How can a small helical protein grip a surface made largely of loops, where greasy side chains sit among charged and polar ones? Burying the former pays, but burying the latter without a partner is costly. That was the problem posed by this site on bacterial thioredoxin.

The target: MALEVTDASFASDIIESGKPAMVDFWAVWCGPCRMVGPVVEELATEYQGKAVIGKVDVDTNQEVAAKYGIRNIPTILFFKDGEVVDKVVGVVPKEQLVEKLNAIL

The starting binder: SMFNFLHSVIFRFLKKEGIDVPEKVLYEVMEKFRFSLFLMQQAGEPKDFIYRTFFQLVYRRLAKKLGLKPLTKELTEKFMKFQRKQ

Co-folded model of the target and the binder:
Amino acid sequence: MALEVTDASFASDIIESGKPAMVDFWAVWCGPCRMVGPVVEELATEYQGKAVIGKVDVDTNQEVAAKYGIRNIPTILFFKDGEVVDKVVGVVPKEQLVEKLNAIL
Amino acid sequence: SMFNFLHSVIFRFLKKEGIDVPEKVLYEVMEKFRFSLFLMQQAGEPKDFIYRTFFQLVYRRLAKKLGLKPLTKELTEKFMKFQRKQ
């Protein structure tokens, strides 16, 4: 299952994890976000132990969303060594996310 | 601004419904959703959708914070009717 990440846990869950990460920024009211969510859950299972696959609800975690300049949702950020190294805005095929994840392993 | 309009109209609506929320507490709760409001506007959502969704986000948080009655469809529709007259 994708890790529920909050303003309070972001540093320990993502930045300090020692692993590359993919983080999905979403909200309940966001129609396109509901298309991305199942794909993110699949990747969480497939990359268990290899990468941290997380999700951030922007309605309740606005500090992290603001820190990373989220201006649209869904947005997926890719982290390596505690830094953002790639970004996807909107709905994209699972294969594109896989390609980007493999590039940061 | 849309935030200021929503603050005024939600405060007046809650008062009309007999739901006692201090104006300062409403403002503080609304501040927690200012970014959500921004994102809905960026997505190009219609104003009715934004007003409805923002009201629901704010009311649910107020209800949790102050022990108010749970949000109902009826209360949401009353709010939508009220704000349209403003």

Every structure and outcome here came from computational prediction, and no binding was tested experimentally.

The site comprised the target's loop residues W29, V58, D59, T60 and I70 to I73, plus helical Q62, A65 and A66. The binder faced it with its second and third helices. Each trial mutated the best binder so far, the template, and was judged against it.

## Trial 1: S36D and F38M

S36D with F38M was expected to hurt badly, and gave no reliable binding pose. In the binder's second helix, S36 had hydrogen-bonded to target D59, and F38 had rested against target R71. An aspartate facing D59 would plausibly be repelled, though losing the aromatic ring may also have mattered.

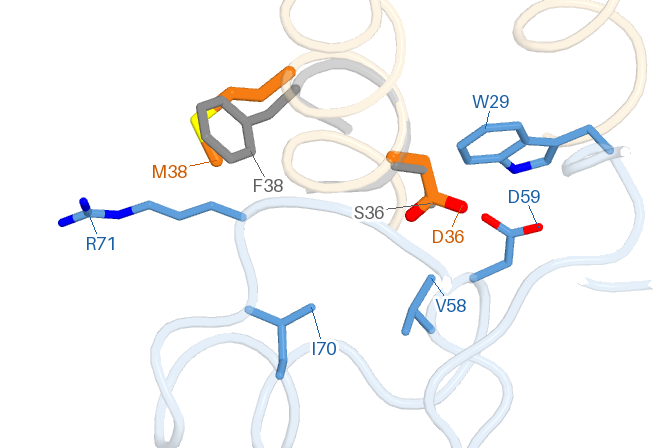
S36D and F38M laid onto the template's pose near target D59 and R71, with old side chains gray, new ones orange and target residues blue. Dashes in these pictures mark polar contacts in a single prediction; the text follows the consensus of the predictions, so the two can differ.

## Trial 2: F33H and F35L

With F33H and F35L, the modelled interface improved. F33 had only grazed target D59, whereas histidine hydrogen-bonded to its backbone. L35 kept the phenylalanine's packing on target Q62 and A65, gave up I70, and bonded to Q62 through its own backbone. Binder E31 and R34 did likewise, and L39 reached target N72, suggesting that the helix had settled closer. The pair entered the template.

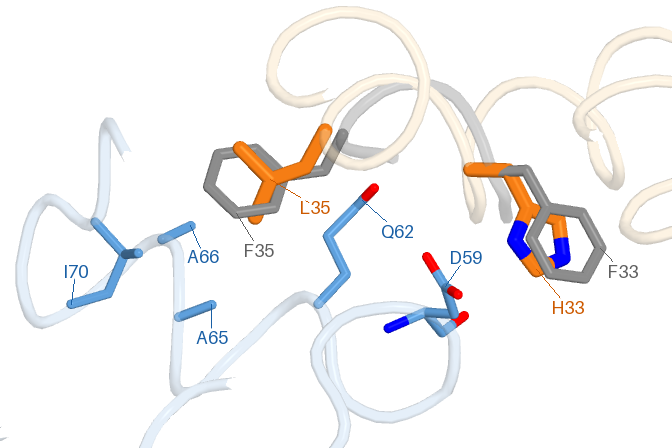
F33H and F35L beside target D59, Q62, A65 and I70.

## Trial 3: E17Q and T53I

E17Q and T53I were expected to help, and both were kept. Position 17, in the first helix, made no lasting target contact either way. Position 53, in the third, lay against target W29 before and after. Replacing threonine's hydroxyl with hydrocarbon may have suited the tryptophan ring, although the mutations were never separated.

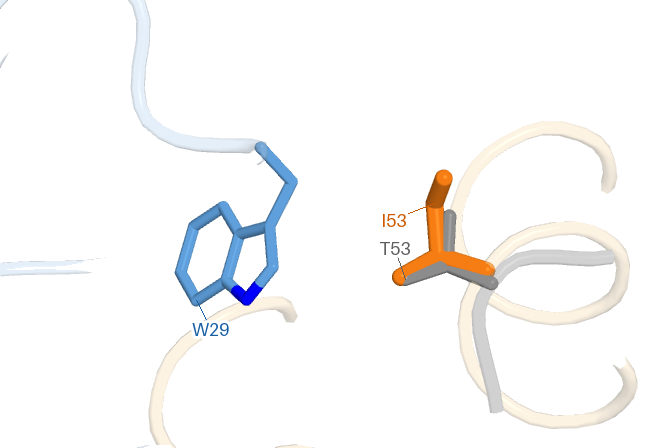
T53I beside target W29.

## Trial 4: F49M and L57E

The modelled interface deteriorated sharply under F49M and L57E, leaving no trustworthy pose. These third-helix residues had covered target W29 and D59, respectively. The pair removed a ring from beside the tryptophan and brought a negative charge toward the aspartate, and either could have been costly.

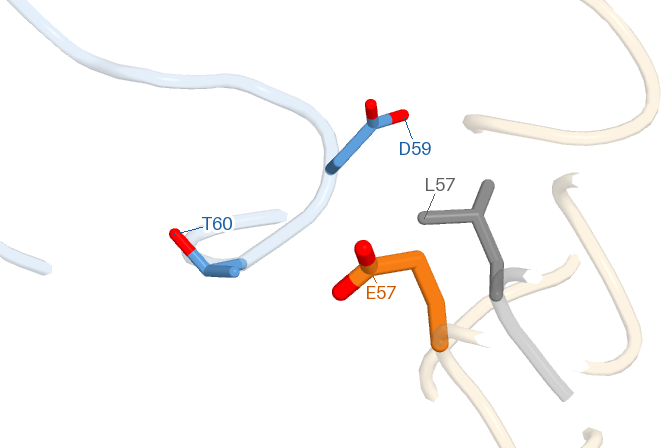
L57E near target D59 and T60.

## Trial 5: A43S and I53F

Combining A43S with I53F was expected to hurt considerably. Position 43 just brushed target W29 as alanine or serine. F53 spread beyond W29 onto target V28 and D59, but binder L35 lost its packing on Q62. Perhaps the larger ring pushed the neighbouring helix out of place.

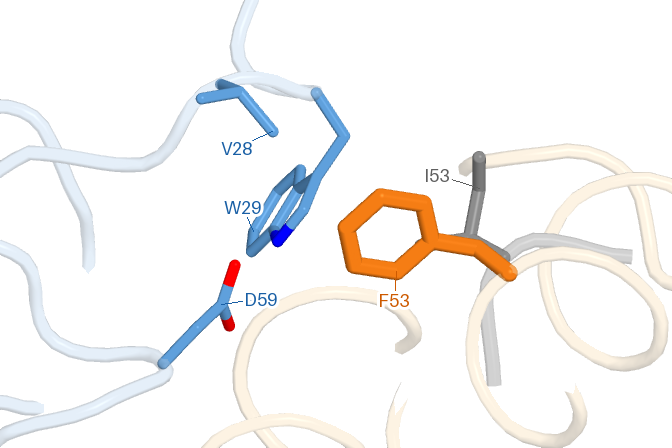
I53F among target V28, W29 and D59.

## Trial 6: K32E and R34N

K32E and R34N left the modelled interface about as good as before, and the template stood. Both second-helix positions skimmed target Q62 before and after, so their positive charges appeared dispensable.

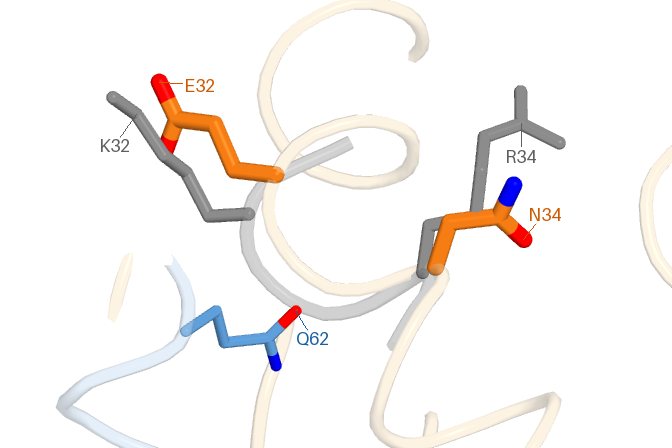
K32E and R34N near target Q62.

## Trial 7: K32A and L39F

A steep deterioration of the modelled interface followed K32A and L39F. A32 turned a glancing contact with target Q62 into a backbone hydrogen bond. F39 retained leucine's contacts with target W29, V58 and R71 and exchanged N72 for I70, while binder L35 came off A65. Since position 32 had tolerated glutamate, excess bulk at 39 seemed the likelier cause.

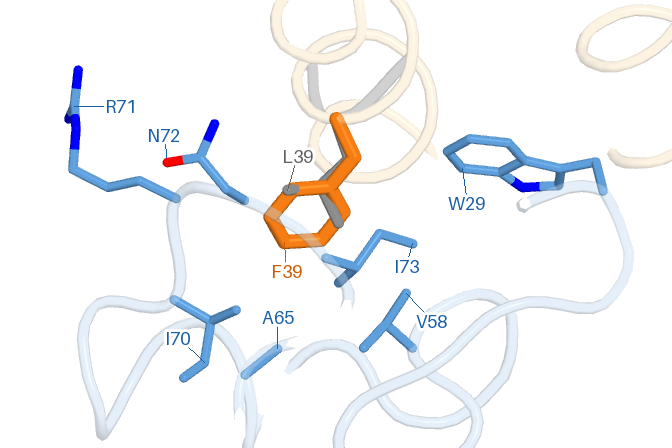
L39F amid target W29, V58, I70, R71 and N72.

## Trial 8: H33L and Q56E

The modelled interface improved with H33L and Q56E, which were carried forward. H33 by then only grazed target D59 and Q62, as did its replacement, and third-helix position 56 had no persistent target contact in either form. The gains lay elsewhere: binder L39 added target I70, and binder R61 hydrogen-bonded to the backbone of D59. The mutated residues' own contacts did not explain the result.

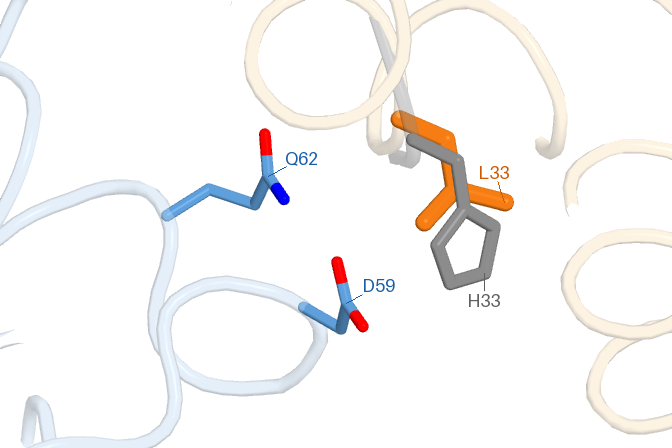
H33L near target D59 and Q62.

## Trial 9: L35M and S36I

L35M together with S36I was expected to do substantial harm. M35 extended its packing to target A66 but lost the backbone bond to Q62. S36 had been hydrogen-bonding to target D59 and Q62, while isoleucine merely leaned on V58 and Q62. The added packing apparently could not repay the lost polar bonds.

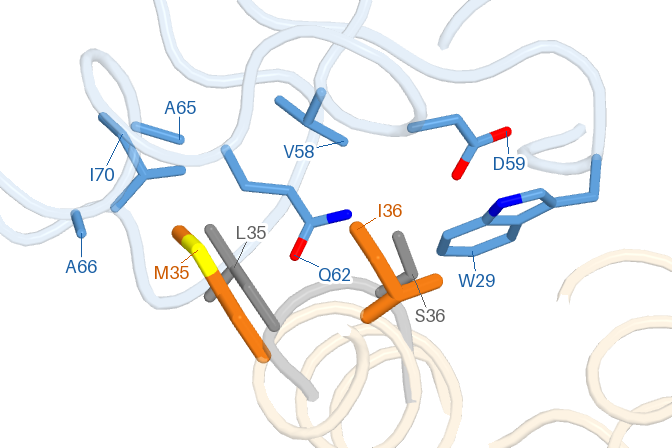
L35M and S36I facing target V58, D59, Q62, A65 and A66.

## Trial 10: L35N and F49E

When L35N and F49E were introduced, the modelled interface deteriorated greatly. N35 left target A65 and hardly reached Q62, and E49 abandoned W29. Binder E45 moved against that tryptophan, but L39 lost target I70. Making these hydrophobic positions polar probably sacrificed too much buried surface.

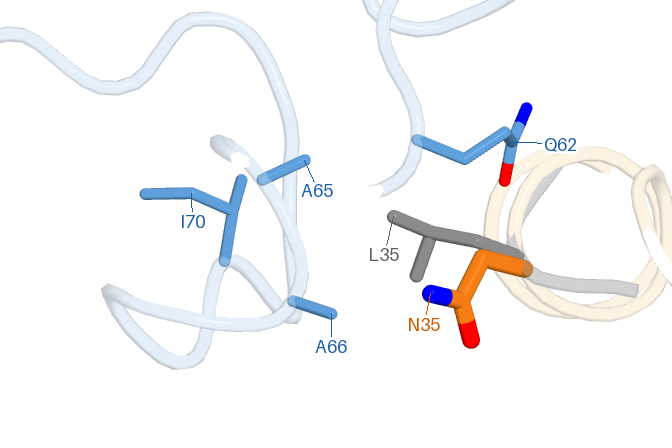
L35N near target Q62, A65, A66 and I70.

## Trial 11: L33I and R34Q

L33I and R34Q were expected to make little difference and were not kept. Position 34 stayed marginal to target Q62. I33 packed on Q62, which leucine had only skimmed, but binder L35 stopped doing so, perhaps an even exchange.

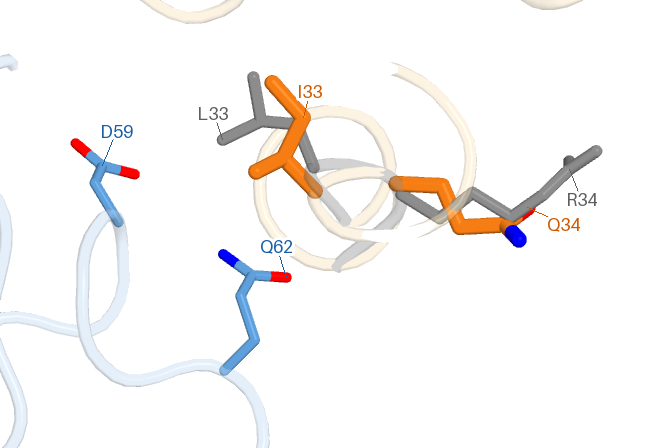
L33I and R34Q beside target D59 and Q62.

## Trial 12: S36T and E45D

Under S36T and E45D, the modelled interface deteriorated markedly. T36 preserved serine's hydrogen bonds to target D59 and Q62 and added packing on W29. Position 45, in a binder loop, remained at the fringe of W29. These contacts offered no clear explanation, though threonine's branched side chain is less comfortable in a helix.

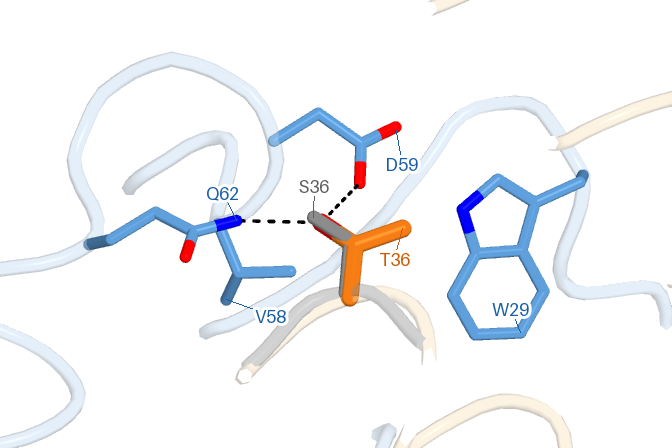
S36T among target W29, V58, D59 and Q62.

## Trial 13: L39T and E45P

The pairing of L39T with E45P was expected to hurt severely, and no convincing pose emerged. L39 had bridged target W29, V58, I70, R71 and N72, whereas E45 had scarcely met W29. Short, polar threonine probably could not fill that space, although proline might also have distorted the binder's loop.

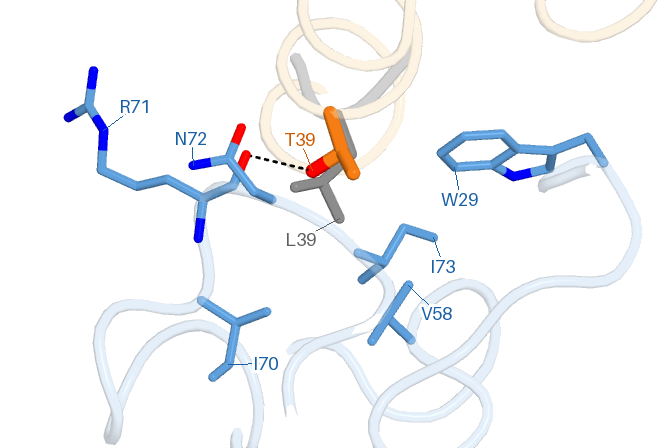
L39T near target W29, V58, I70, R71 and N72.

## Trial 14: N4K and K32E

The modelled interface was essentially unchanged by N4K and K32E, so the template remained. First-helix position 4 never engaged the target steadily, and position 32 again only brushed target Q62, whichever charge it carried.

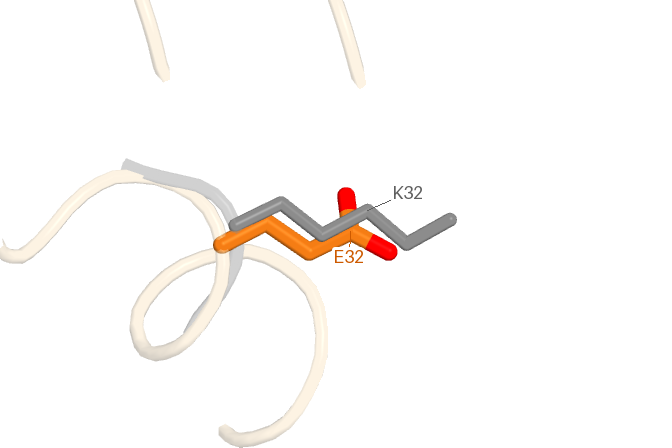
K32E, with no target residue close enough to be drawn.

## Trial 15: F38D and M40W

F38D and M40W made the modelled interface deteriorate drastically, with no dependable pose. Binder F38 had lain against target R71, and M40 against W29. An aspartate might have paired with the arginine, but it removed a broad packing surface, while tryptophan at 40 may have crowded W29.

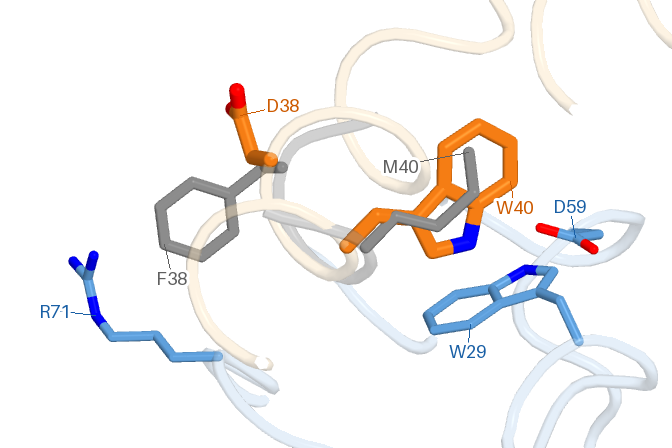
F38D and M40W near target W29, D59 and R71.

## Trial 16: L33T and I53M

Together, L33T and I53M were expected to hurt a great deal. T33 lost leucine's faint contact with target D59 but still grazed Q62, and M53 still packed on W29. Binder L39 slipped off target I70, hinting at a shift in seating that could not be assigned to either mutation.

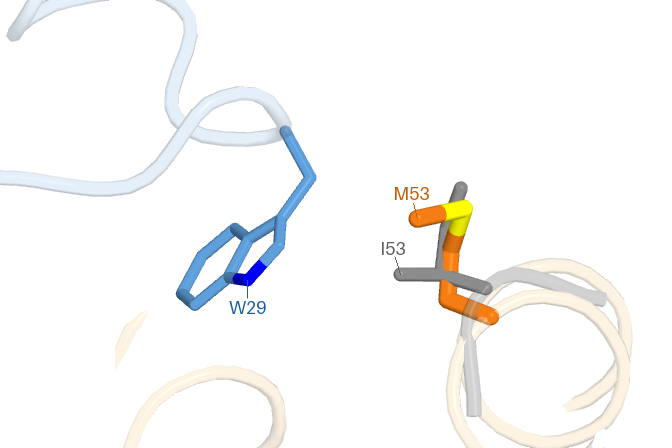
I53M beside target W29.

## Trial 17: L35H and R61I

L35H and R61I brought a large deterioration of the modelled interface. H35 kept the backbone bond to target Q62 and the packing on A65, traded packing on Q62 for A66, and hydrogen-bonded to the backbone of I70. In the third helix, I61 lost arginine's bond to the target D59 backbone. That loss, or a polar ring against the alanines, may have outweighed the new bond.

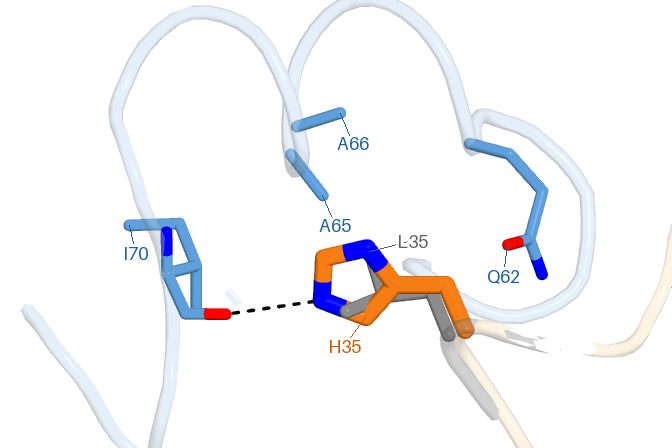
L35H among target Q62, A65, A66 and I70.

## Trial 18: L35M and S36K

L35M with S36K was expected to hurt heavily, and yielded no credible pose. Binder L35 had sat on target Q62 and A65, with S36 bonding to D59 and Q62. Lysine could in principle pair with D59, but was perhaps too long for serine's place; methionine's share remained unknown.

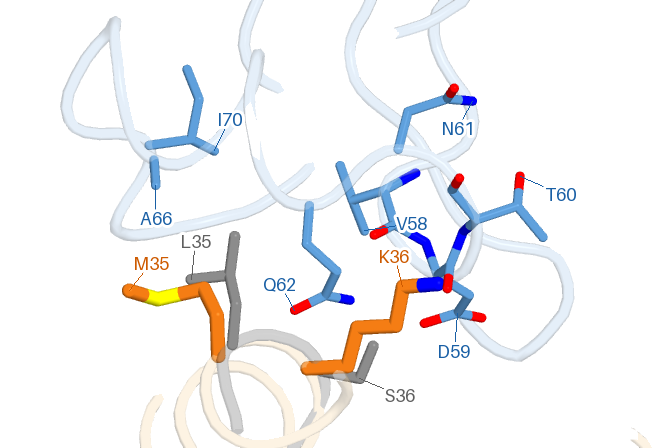
L35M and S36K laid onto the template's pose near target V58, D59, Q62 and A66.

## The overall best design

The template from trial 8 finished best. It carried E17Q, F33L, F35L, T53I and Q56E, and its confidently modelled interface was far better than the starting one.

Its sequence: SMFNFLHSVIFRFLKKQGIDVPEKVLYEVMEKLRLSLFLMQQAGEPKDFIYRIFFELVYRRLAKKLGLKPLTKELTEKFMKFQRKQ

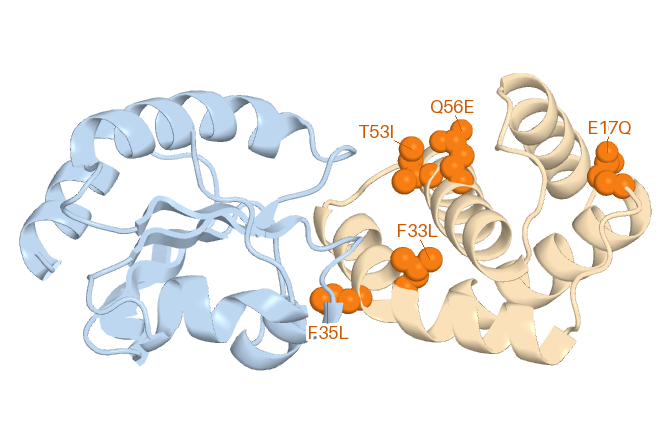
The final complex, with the target pale blue, the binder pale orange and side chains that differ from the start as orange spheres.

## What this target wanted

The predictions favored a hydrophobic surround for target W29, built from binder L39, M40, F49 and I53, with L39 also reaching V58 and the I70 to N72 loop. They favored leucine at 35 against target Q62 and A65, phenylalanine at 38 against R71, and leucine at 57 over D59. The preferred polar contacts were a small serine at 36, bonding to target D59 and Q62, and an arginine at 61, bonding to the D59 backbone. Binder positions 4, 32 and 34 tolerated polar substitutions.

Because mutations came in pairs, individual blame remained an inference. Still, the predictions argued against acidic residues facing target D59, polar replacements at binder 35, 38, 39 and 49, bulkier aromatics at 39, 40 and 53, and every replacement tried for S36. Side chains that fitted their places fared better than those that simply touched more of the target.